User: My target is a thioesterase domain-containing protein from Kurthia, possibly just one domain of it, and I have a 94-residue minibinder for it.

Target: MATIQDVIDGKIDIPESERLLGVKVIGGDMATNEVVCEWTIEEQHLNRAGIALGGFTAAVADVAIGYAGALVMEEGYTFTSVNLVTTFHRPIHLGTAIFTARLKRRGRTMLYGEVEITQEGKLVGDVVTSLMTFPVR

Starting binder: MSKAEERRELKMRIAFNSMKIFLLTAFIRQVRRRLRENRKENGGNGNTPEGRRLERILEELEEKRKKAQKTLSKLRDELDELKREDEKESEESQ

Predicted complex (target, then binder):
């Protein structure tokens, strides 16, 4: 997915997982701690029935959650998912889906996260997650 | 702290700041697009309540990105220095 030209042009490496998934950050809202990601669904993401594999959908949500974590967290802290609960409302097809992630603190060491997944203006899924935070050291 | 732990901590902090720069760059692009749209909708006049709000957000985002870029540069220099120390120790043991 990444090309030699992508490496040459970028000052910041895109993780192989994000390149493989075909997900990118396209914006968000600092006031609401929101990150918006775009997933480009291609043939390598489909199951035998020709719809997006649920595991890839969950993985893309996890990427969006990671970026939302970077928005919320201070440097010197990291986090890990305790759970990642995906609900599929509609089949997800070739094309583009939008993942809107928000995190908020739930006490000193926990974050709560939600991802709304839309395709062609329809709610196709959602994800809820709890994350544990801790110092990098 | 062992050198291995120090390298791991540096790499984790580098990854965090890289992710933050990437995220902030996406937000800056989005806000600049909204600013262009606001001017277009107002006959080229960006001095509207929404335009002033977006300019403040843009300034904040750019400052946050600059800070993360400086931190990333420092962390990369630290990691490079640690690698040079390892190379020096390897050469001295020959």
């Amino acid at each position: 997915m990444a090309t030699i030209q992508d490496v040459i042009d970028g000052k910041i490496d895109i993780p192989e997982s994000e390149r493989l998934l075909g997900v990118k950050v396209i914006g968000g809202d600092m006031a609401t701690n929101e990150v918006v990601c775009e997933w480009t669904i291609e043939e390598q993401h489909l199951n035998r029935a020709g719809i997006a594999l649920g595991g890839f959908t969950a993985a893309v949500a996890d990427v969006a959650i990671g970026y939302a974590g970077a928005l919320v967290m201070e440097e010197g802290y990291t986090f890990t998912s305790v759970n990642l609960v995906t609900t599929f409302h509609r089949p997800i097809h070739l094309g583009t889906a939008i993942f809107t992630a928000r995190l908020k603190r739930r006490g000193r060491t926990m974050l709560y996260g939600e991802v709304e997944i839309t395709q062609e203006g329809k709610l196709v899924g959602d994800v809820v997650t709890s994350l544990m935070t801790f110092p990098v050291r | 702290m062992s050198k291995a732990e120090e390298r791991r901590e540096l790499k984790m902090r580098i990854a965090f700041n890289s992710m933050k720069i990437f995220l902030l760059t996406a937000f800056i692009r989005q806000v600049r697009r909204r600013l262009r749209e606001n001017r277009k909708e107002n006959g080229g006049n960006g001095n509207t309540p929404e335009g002033r709000r977006l300019e403040r957000i843009l300034e904040e985002l750019e400052e946050k990105r600059k800070k993360a870029q400086k931190t990333l540069s420092k962390l990369r220099d630290e990691l490079d220095e640690l690698k040079r120390e390892d190379e020096k120790e390897s050469e001295e043991s020959q």

What is the site like?

Reply: It combines a helical patch of the target (Gly66, Tyr67, Ala70, Leu71), a strand running from Lys24 to Asp29, and loops carrying Met30, Glu75 and Val136. The binder lays its first helix across this surface, while its second helix reaches target Met30. Every structure and binding outcome here is computed, not measured.

User: Would I regret ordering a candidate with Ala26Lys, Phe27Asp, Arg33Glu and Arg76Gln?

Reply: Probably; predicted binding gets far worse, and no reliable pose emerges. In the baseline, binder Ala26 rests on target Val25, and binder Phe27 covers target Gly27, Gly28, Met30 and Leu71. Putting charges on this largely nonpolar surface is a likely cause, though no edit is isolated.

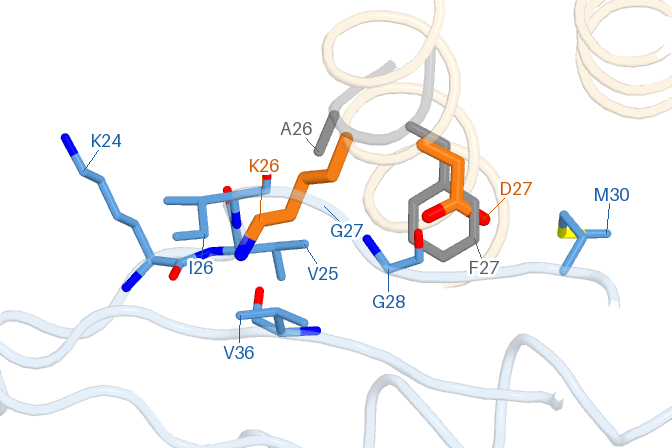
Phe27Asp and Ala26Lys overlaid on the baseline pose near target Val25, Gly27 and Met30, with old side chains gray, new ones orange and target residues blue. Here and below, any dashes link polar atoms that lie close in one sampled model; the text follows the consensus of the predictions, so the two can differ.

User: How does a candidate with Phe16Asp, Ala26Ser, Phe27Arg and Lys64Ser compare with the baseline?

Reply: It is predicted to bind far more weakly, with no dependable placement. Both binder phenylalanines give way to charges, including Phe16, which lies against target Ala70, Met73, Glu74 and Glu75. Aspartate there would plausibly lose packing and repel the glutamates, but the other edits may contribute.

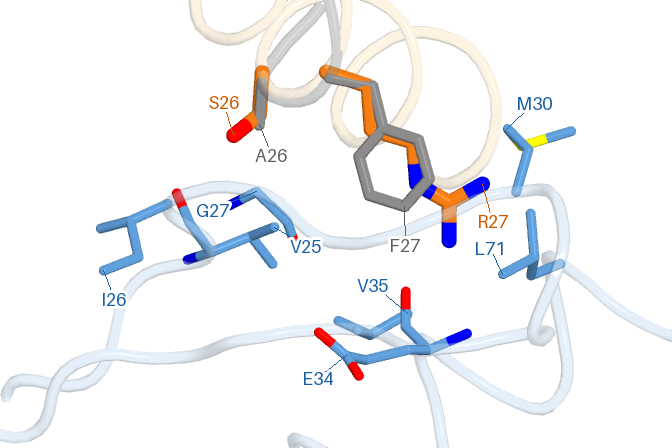
Phe27Arg and Ala26Ser overlaid on the baseline pose near target Val25, Met30 and Leu71.

User: Is the combination of Arg13Val, Leu23Tyr, Ala26Ser and Arg34Ile an upgrade?

Reply: No, it's a large predicted downgrade, and the binder's position becomes uncertain. Valine cannot keep binder Arg13's salt bridge to target Glu75. Tyrosine may also be too bulky where binder Leu23 nestles among target Val35, Tyr67 and Leu71.

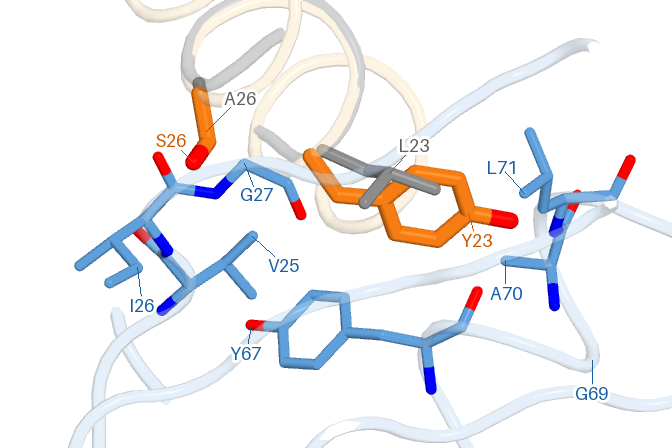
Leu23Tyr and Ala26Ser overlaid on the baseline pose near target Val25, Tyr67 and Leu71.

User: Would I regret ordering Asn17Tyr, Gln30His, Leu61Arg and Thr71Asn together?

Reply: Probably; binding is predicted to worsen, without a trustworthy pose. In the baseline, binder Asn17 hydrogen-bonds to target Glu75, binder Gln30 bonds to the backbone of target Gly28, and binder Leu61 leans on target Met30. Disturbing any of these could account for it.

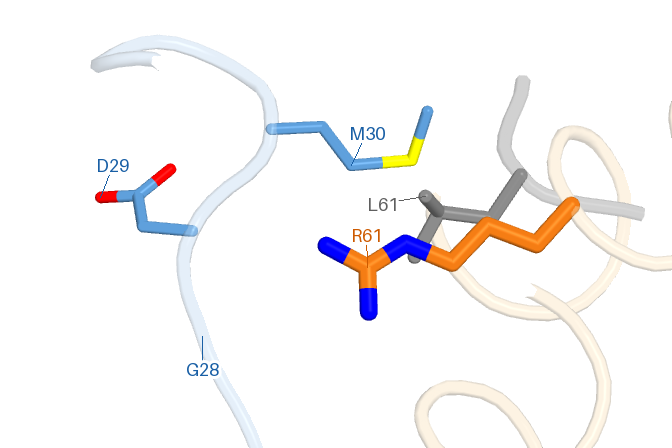
Leu61Arg beside target Gly28, Asp29 and Met30.

User: How does Phe27Met alone compare with the baseline?

Reply: It is predicted to bind far more tightly and becomes the new baseline. Methionine keeps the ring's contacts with target Gly27, Gly28 and Leu71, while trading Met30 for Asp29. Binder Lys20 gains hydrogen bonds to the backbone of target Ala70 and Met73, and binder Glu60 now meets target Met30. Glycines leave the strand's backbone exposed, and a slim, flexible, nonpolar chain may fit against it better than a rigid ring, letting the whole helix settle.

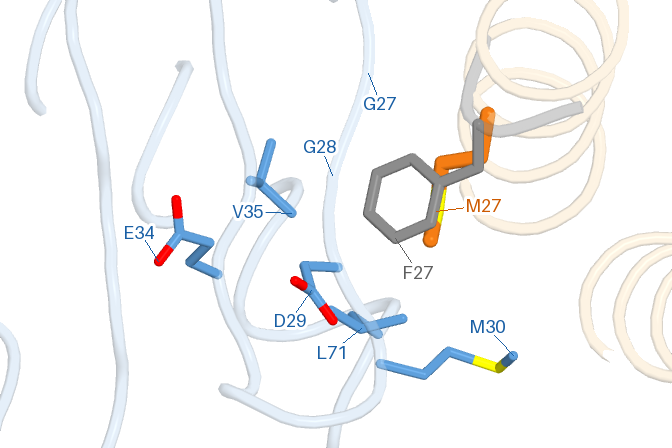
Phe27Met near target Gly27, Gly28, Asp29 and Leu71.

User: Is Asn17Arg an upgrade?

Reply: No, it's a predicted downgrade. Arginine might seem a natural partner for target Glu75, but it only grazes that residue and Gly76, whereas asparagine makes a hydrogen bond. Binder Arg13 also loses its salt bridge to Glu75, and binder Met12 and Phe16 lose some packing. The larger side chain seems to unsettle its neighbours.

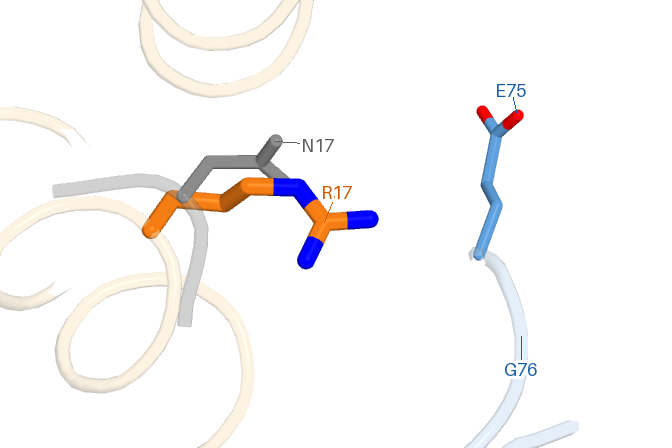
Asn17Arg beside target Glu75 and Gly76.

User: Would I regret ordering Glu9Asp, Gln30His, Ile57Trp and Leu61Phe together?

Reply: Probably; predicted binding gets worse. Binder Asp9 keeps the contacts with target Val136 and Arg137, and both new aromatics on the second helix reach target Met30. Binder His30, however, still touches target Gly27 but lacks glutamine's hydrogen bond to the Gly28 backbone. That loss may matter, though it isn't tested alone.

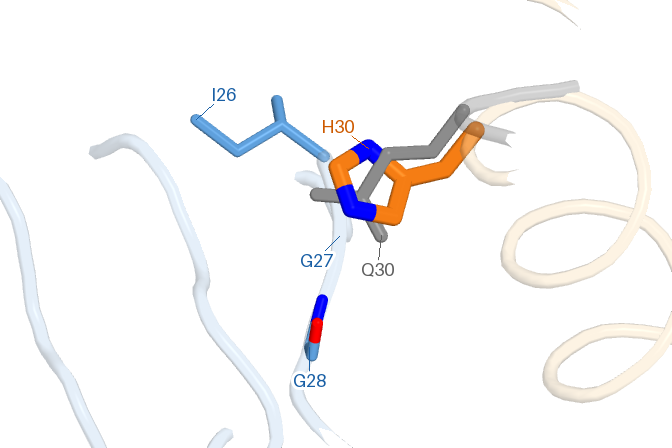
Gln30His beside target Ile26, Gly27 and Gly28.

User: How does Met27Glu compare with the baseline?

Reply: It is predicted to bind far more weakly, and no convincing pose remains. Glutamate is about as long and flexible as methionine, so charge is the likely problem. It would have to shed water against the target's glycines and Leu71, right beside the negative Asp29.

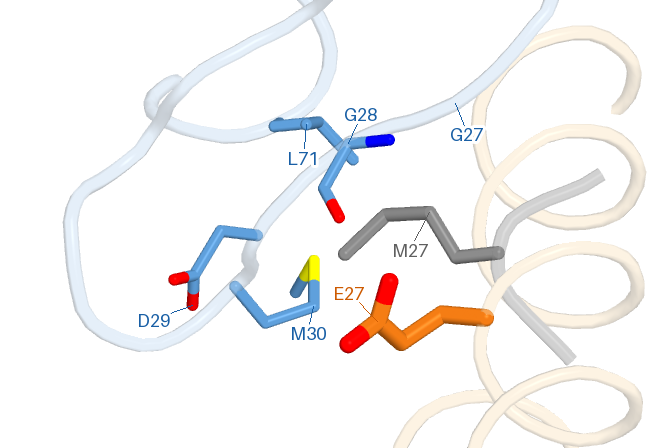
Met27Glu near target Gly27, Gly28, Asp29 and Leu71.

User: Is the combination of Lys11Gln, Phe16Val, Leu61Ile and Arg76Lys an upgrade?

Reply: No, it's a sideways move in the predictions, so the baseline stays. Binder Val16 keeps target Ala70 and Met73 and trades Glu74 and Glu75 for Thr78, while binder Ile61 still meets target Met30. The pose shifts, with some contacts lost and a hydrogen bond gained from binder Glu9 to the backbone of target Arg137. A ring at binder position 16 appears dispensable.

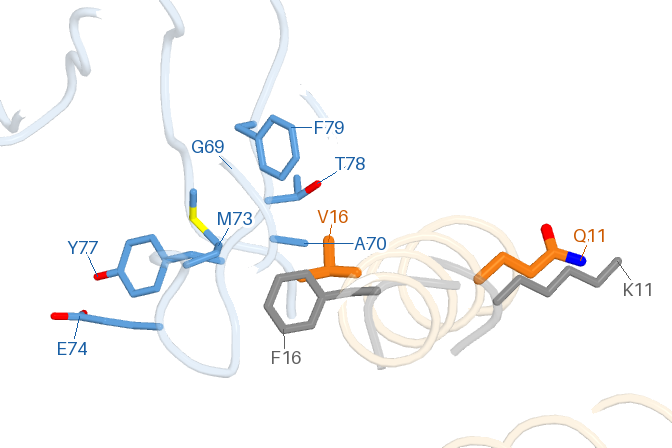
Phe16Val and Lys11Gln, with target Ala70, Met73, Glu74 and Thr78.

User: Would I regret ordering Met1Gln?

Reply: Not really; predicted binding is essentially unchanged. In this comparison neither side chain holds a steady contact with the target, as might be expected at the binder's loose tip.

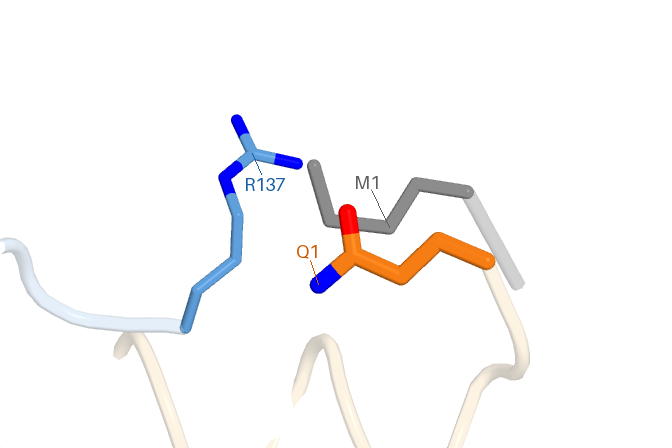
Met1Gln near target Arg137.

User: How does Arg76Val compare with the baseline?

Reply: It is predicted to bind about as the baseline does. Binder Arg76 touches target Met1, and valine touches target Ile4 instead. Small gains and losses elsewhere seem to cancel, suggesting that this second-helix position is peripheral.

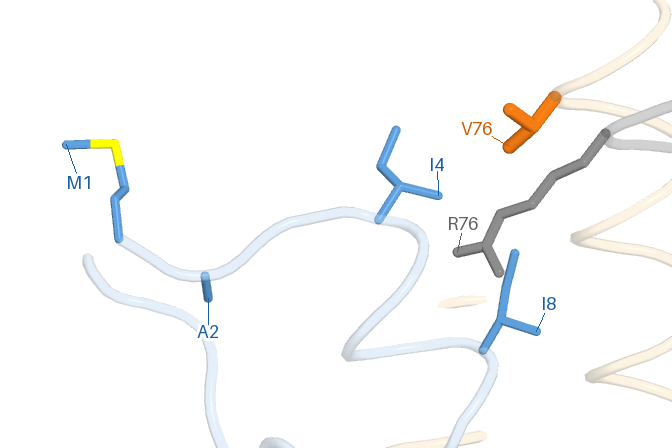
Arg76Val near target Met1 and Ile4.

User: Is Asn17Phe an upgrade?

Reply: No, it's a predicted downgrade. The ring rests on target Glu75 but cannot hydrogen-bond to it. Binder Phe16 loses target Glu74 and Glu75, and binder Lys20 loses its bond to the backbone of target Met73. As with arginine, bulk here appears to disrupt the surrounding contacts.

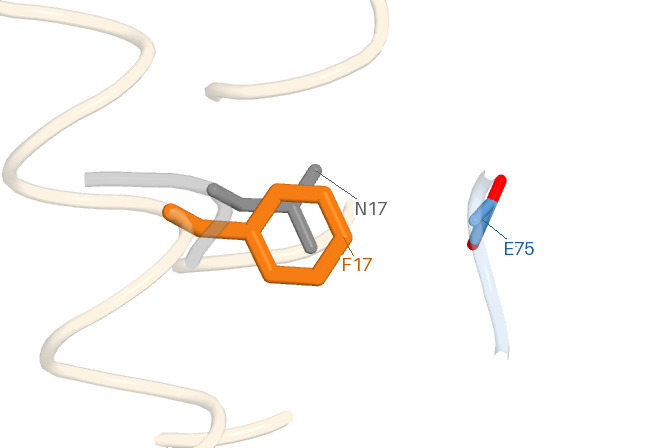
Asn17Phe beside target Glu75.

User: Would I regret ordering Glu9Ala, Ile21Thr, Phe22Tyr and Lys74Ala together?

Reply: No, predicted binding improves, and all of these edits enter the baseline. Binder Tyr22 sits against target Ile14, Val25 and Tyr67, just as phenylalanine does. Binder Ala9 only brushes target Val136, where glutamate packs against Val136 and Arg137, and binder positions 21 and 74 make no lasting contact before or after. The contacts don't explain the gain, and no single edit can take the credit.

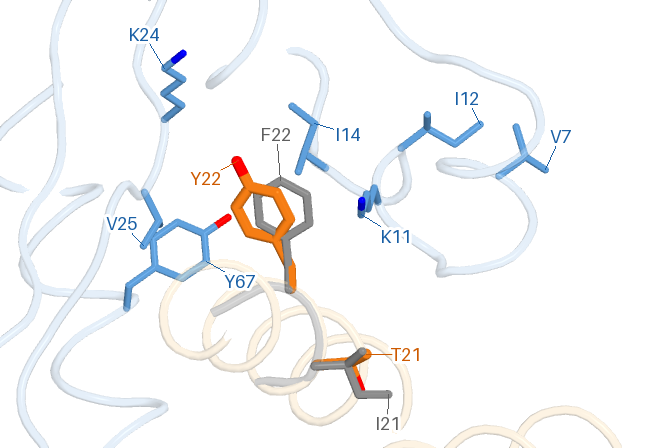
Phe22Tyr and Ile21Thr, with target Ile14, Val25 and Tyr67.

User: How does Met12Ile compare with the baseline?

Reply: Its predicted binding is about the same, so it isn't kept. Both side chains lie against target Thr78 and Val136, which seem to accept either a straight or a branched nonpolar partner.

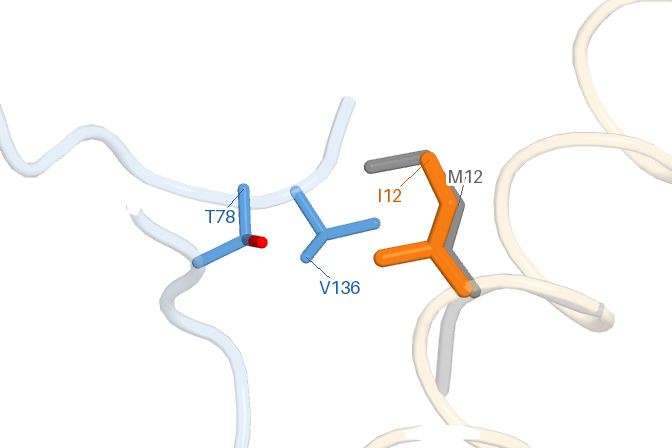
Met12Ile beside target Thr78 and Val136.

User: Is the combination of Lys20Met, Leu23Phe, Glu60Leu and Leu61Asn an upgrade?

Reply: No, it's a large predicted downgrade. Binder Met20 finds nonpolar contacts but cannot make lysine's hydrogen bonds to the backbone of target Ala70 and Met73. Binder Phe23 leaves target Tyr67 and spreads toward Val25, Gly28 and Met30, while binder positions 60 and 61 largely let go of that methionine. The blame can't be divided, but the new packing apparently doesn't repay these losses.

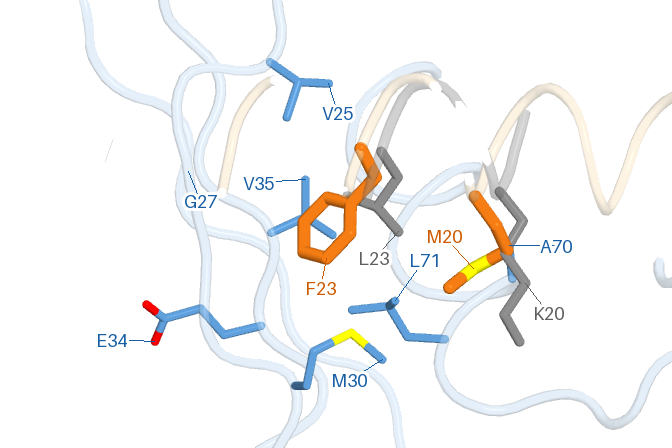
Leu23Phe and Lys20Met near target Val25, Val35, Ala70 and Leu71.

User: Would I regret ordering Ala26Leu?

Reply: Probably; binding is predicted to get worse. Leucine meets target Val25 just as alanine does, without adding a partner. Next door, binder Met27 loses target Gly27 and picks up Met30. The extra bulk may prop the helix away from the strand.

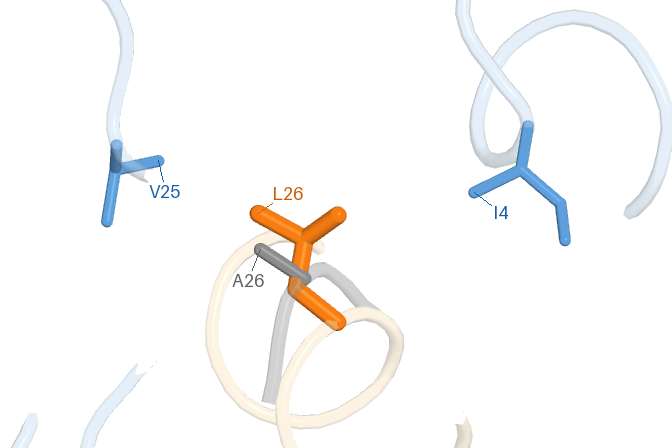
Ala26Leu near target Val25 and Ile4.

User: How does a candidate with Met12Ile, Phe16Val, Asn17Gln and Arg76Lys compare with the baseline?

Reply: It is predicted to bind about equally well, and the baseline stands. Binder Ile12 keeps target Thr78 and Val136, and binder Val16 keeps target Ala70 and Met73. Binder Gln17 only skims target Glu75, and binder Lys76 lacks the salt bridge that arginine makes to target Asp13 in this baseline. Neither that bridge nor Asn17's hydrogen bond seems essential, so the trouble with arginine and phenylalanine at position 17 may owe more to their size.

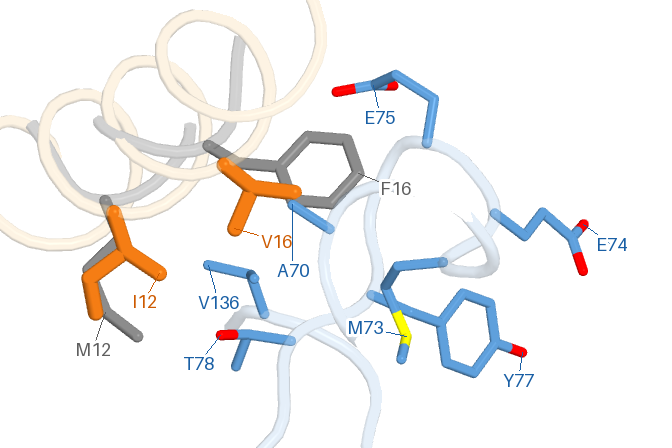
Phe16Val and Met12Ile near target Ala70, Met73, Thr78 and Val136.

User: Is the combination of Phe16Leu, Lys20Met, Leu23Asp and Leu75Ile an upgrade?

Reply: No, it's a large predicted downgrade, with no credible pose. Binder Asp23 would bury a charge among target Val35, Tyr67 and Leu71, and binder Met20 again forfeits lysine's backbone bonds. These are likelier causes than Phe16Leu, since valine is tolerated there, but that remains an inference.

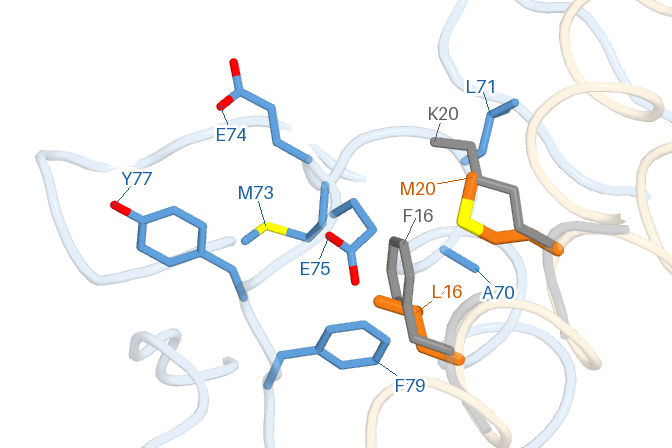
Phe16Leu and Lys20Met overlaid on the baseline pose near target Ala70, Leu71 and Met73.

User: Which design comes out best overall?

Reply: The one carrying Phe27Met together with Glu9Ala, Ile21Thr, Phe22Tyr and Lys74Ala. It is predicted to bind far better than the start, with a confidently modelled interface.

Final binder: MSKAEERRALKMRIAFNSMKTYLLTAMIRQVRRRLRENRKENGGNGNTPEGRRLERILEELEEKRKKAQKTLSALRDELDELKREDEKESEESQ

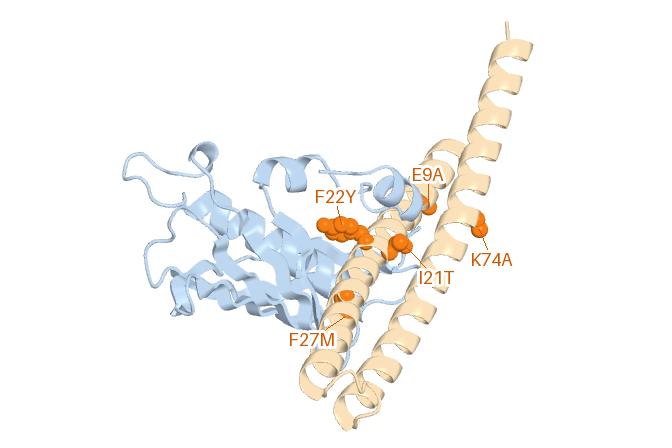
The final complex, with the target pale blue, the binder pale orange and side chains that differ from the start as orange spheres.

User: What does this target want from a binder?

Reply: The predictions favor a close-fitting nonpolar face on the first helix. The clearest preference is at binder position 27, where flexible methionine beats phenylalanine and glutamate against the target's glycine pair and Leu71. Small Ala26 suits target Val25. Binder Met19, an aromatic at 22 and Leu23 gather around target Tyr67, although Met19 is never varied and position 23 changes only alongside other edits.

Polar contacts flank this core in the best model. Binder Lys20 and Gln30 bond to the target's backbone, while binder Arg13 and compact Asn17 engage target Glu75. On the second helix, binder Glu60, Leu61 and Lys64 cover target Met30. Binder positions 12 and 16 accept other nonpolar side chains, and positions 1 and 76 are forgiving.

The predictions argue against a charge at binder position 27 and against bulk at 17 or 26. Less certainly, because the evidence comes from combined edits, they also discourage charged or aromatic residues at 23 and giving up the backbone hydrogen bonds of Lys20 and Gln30.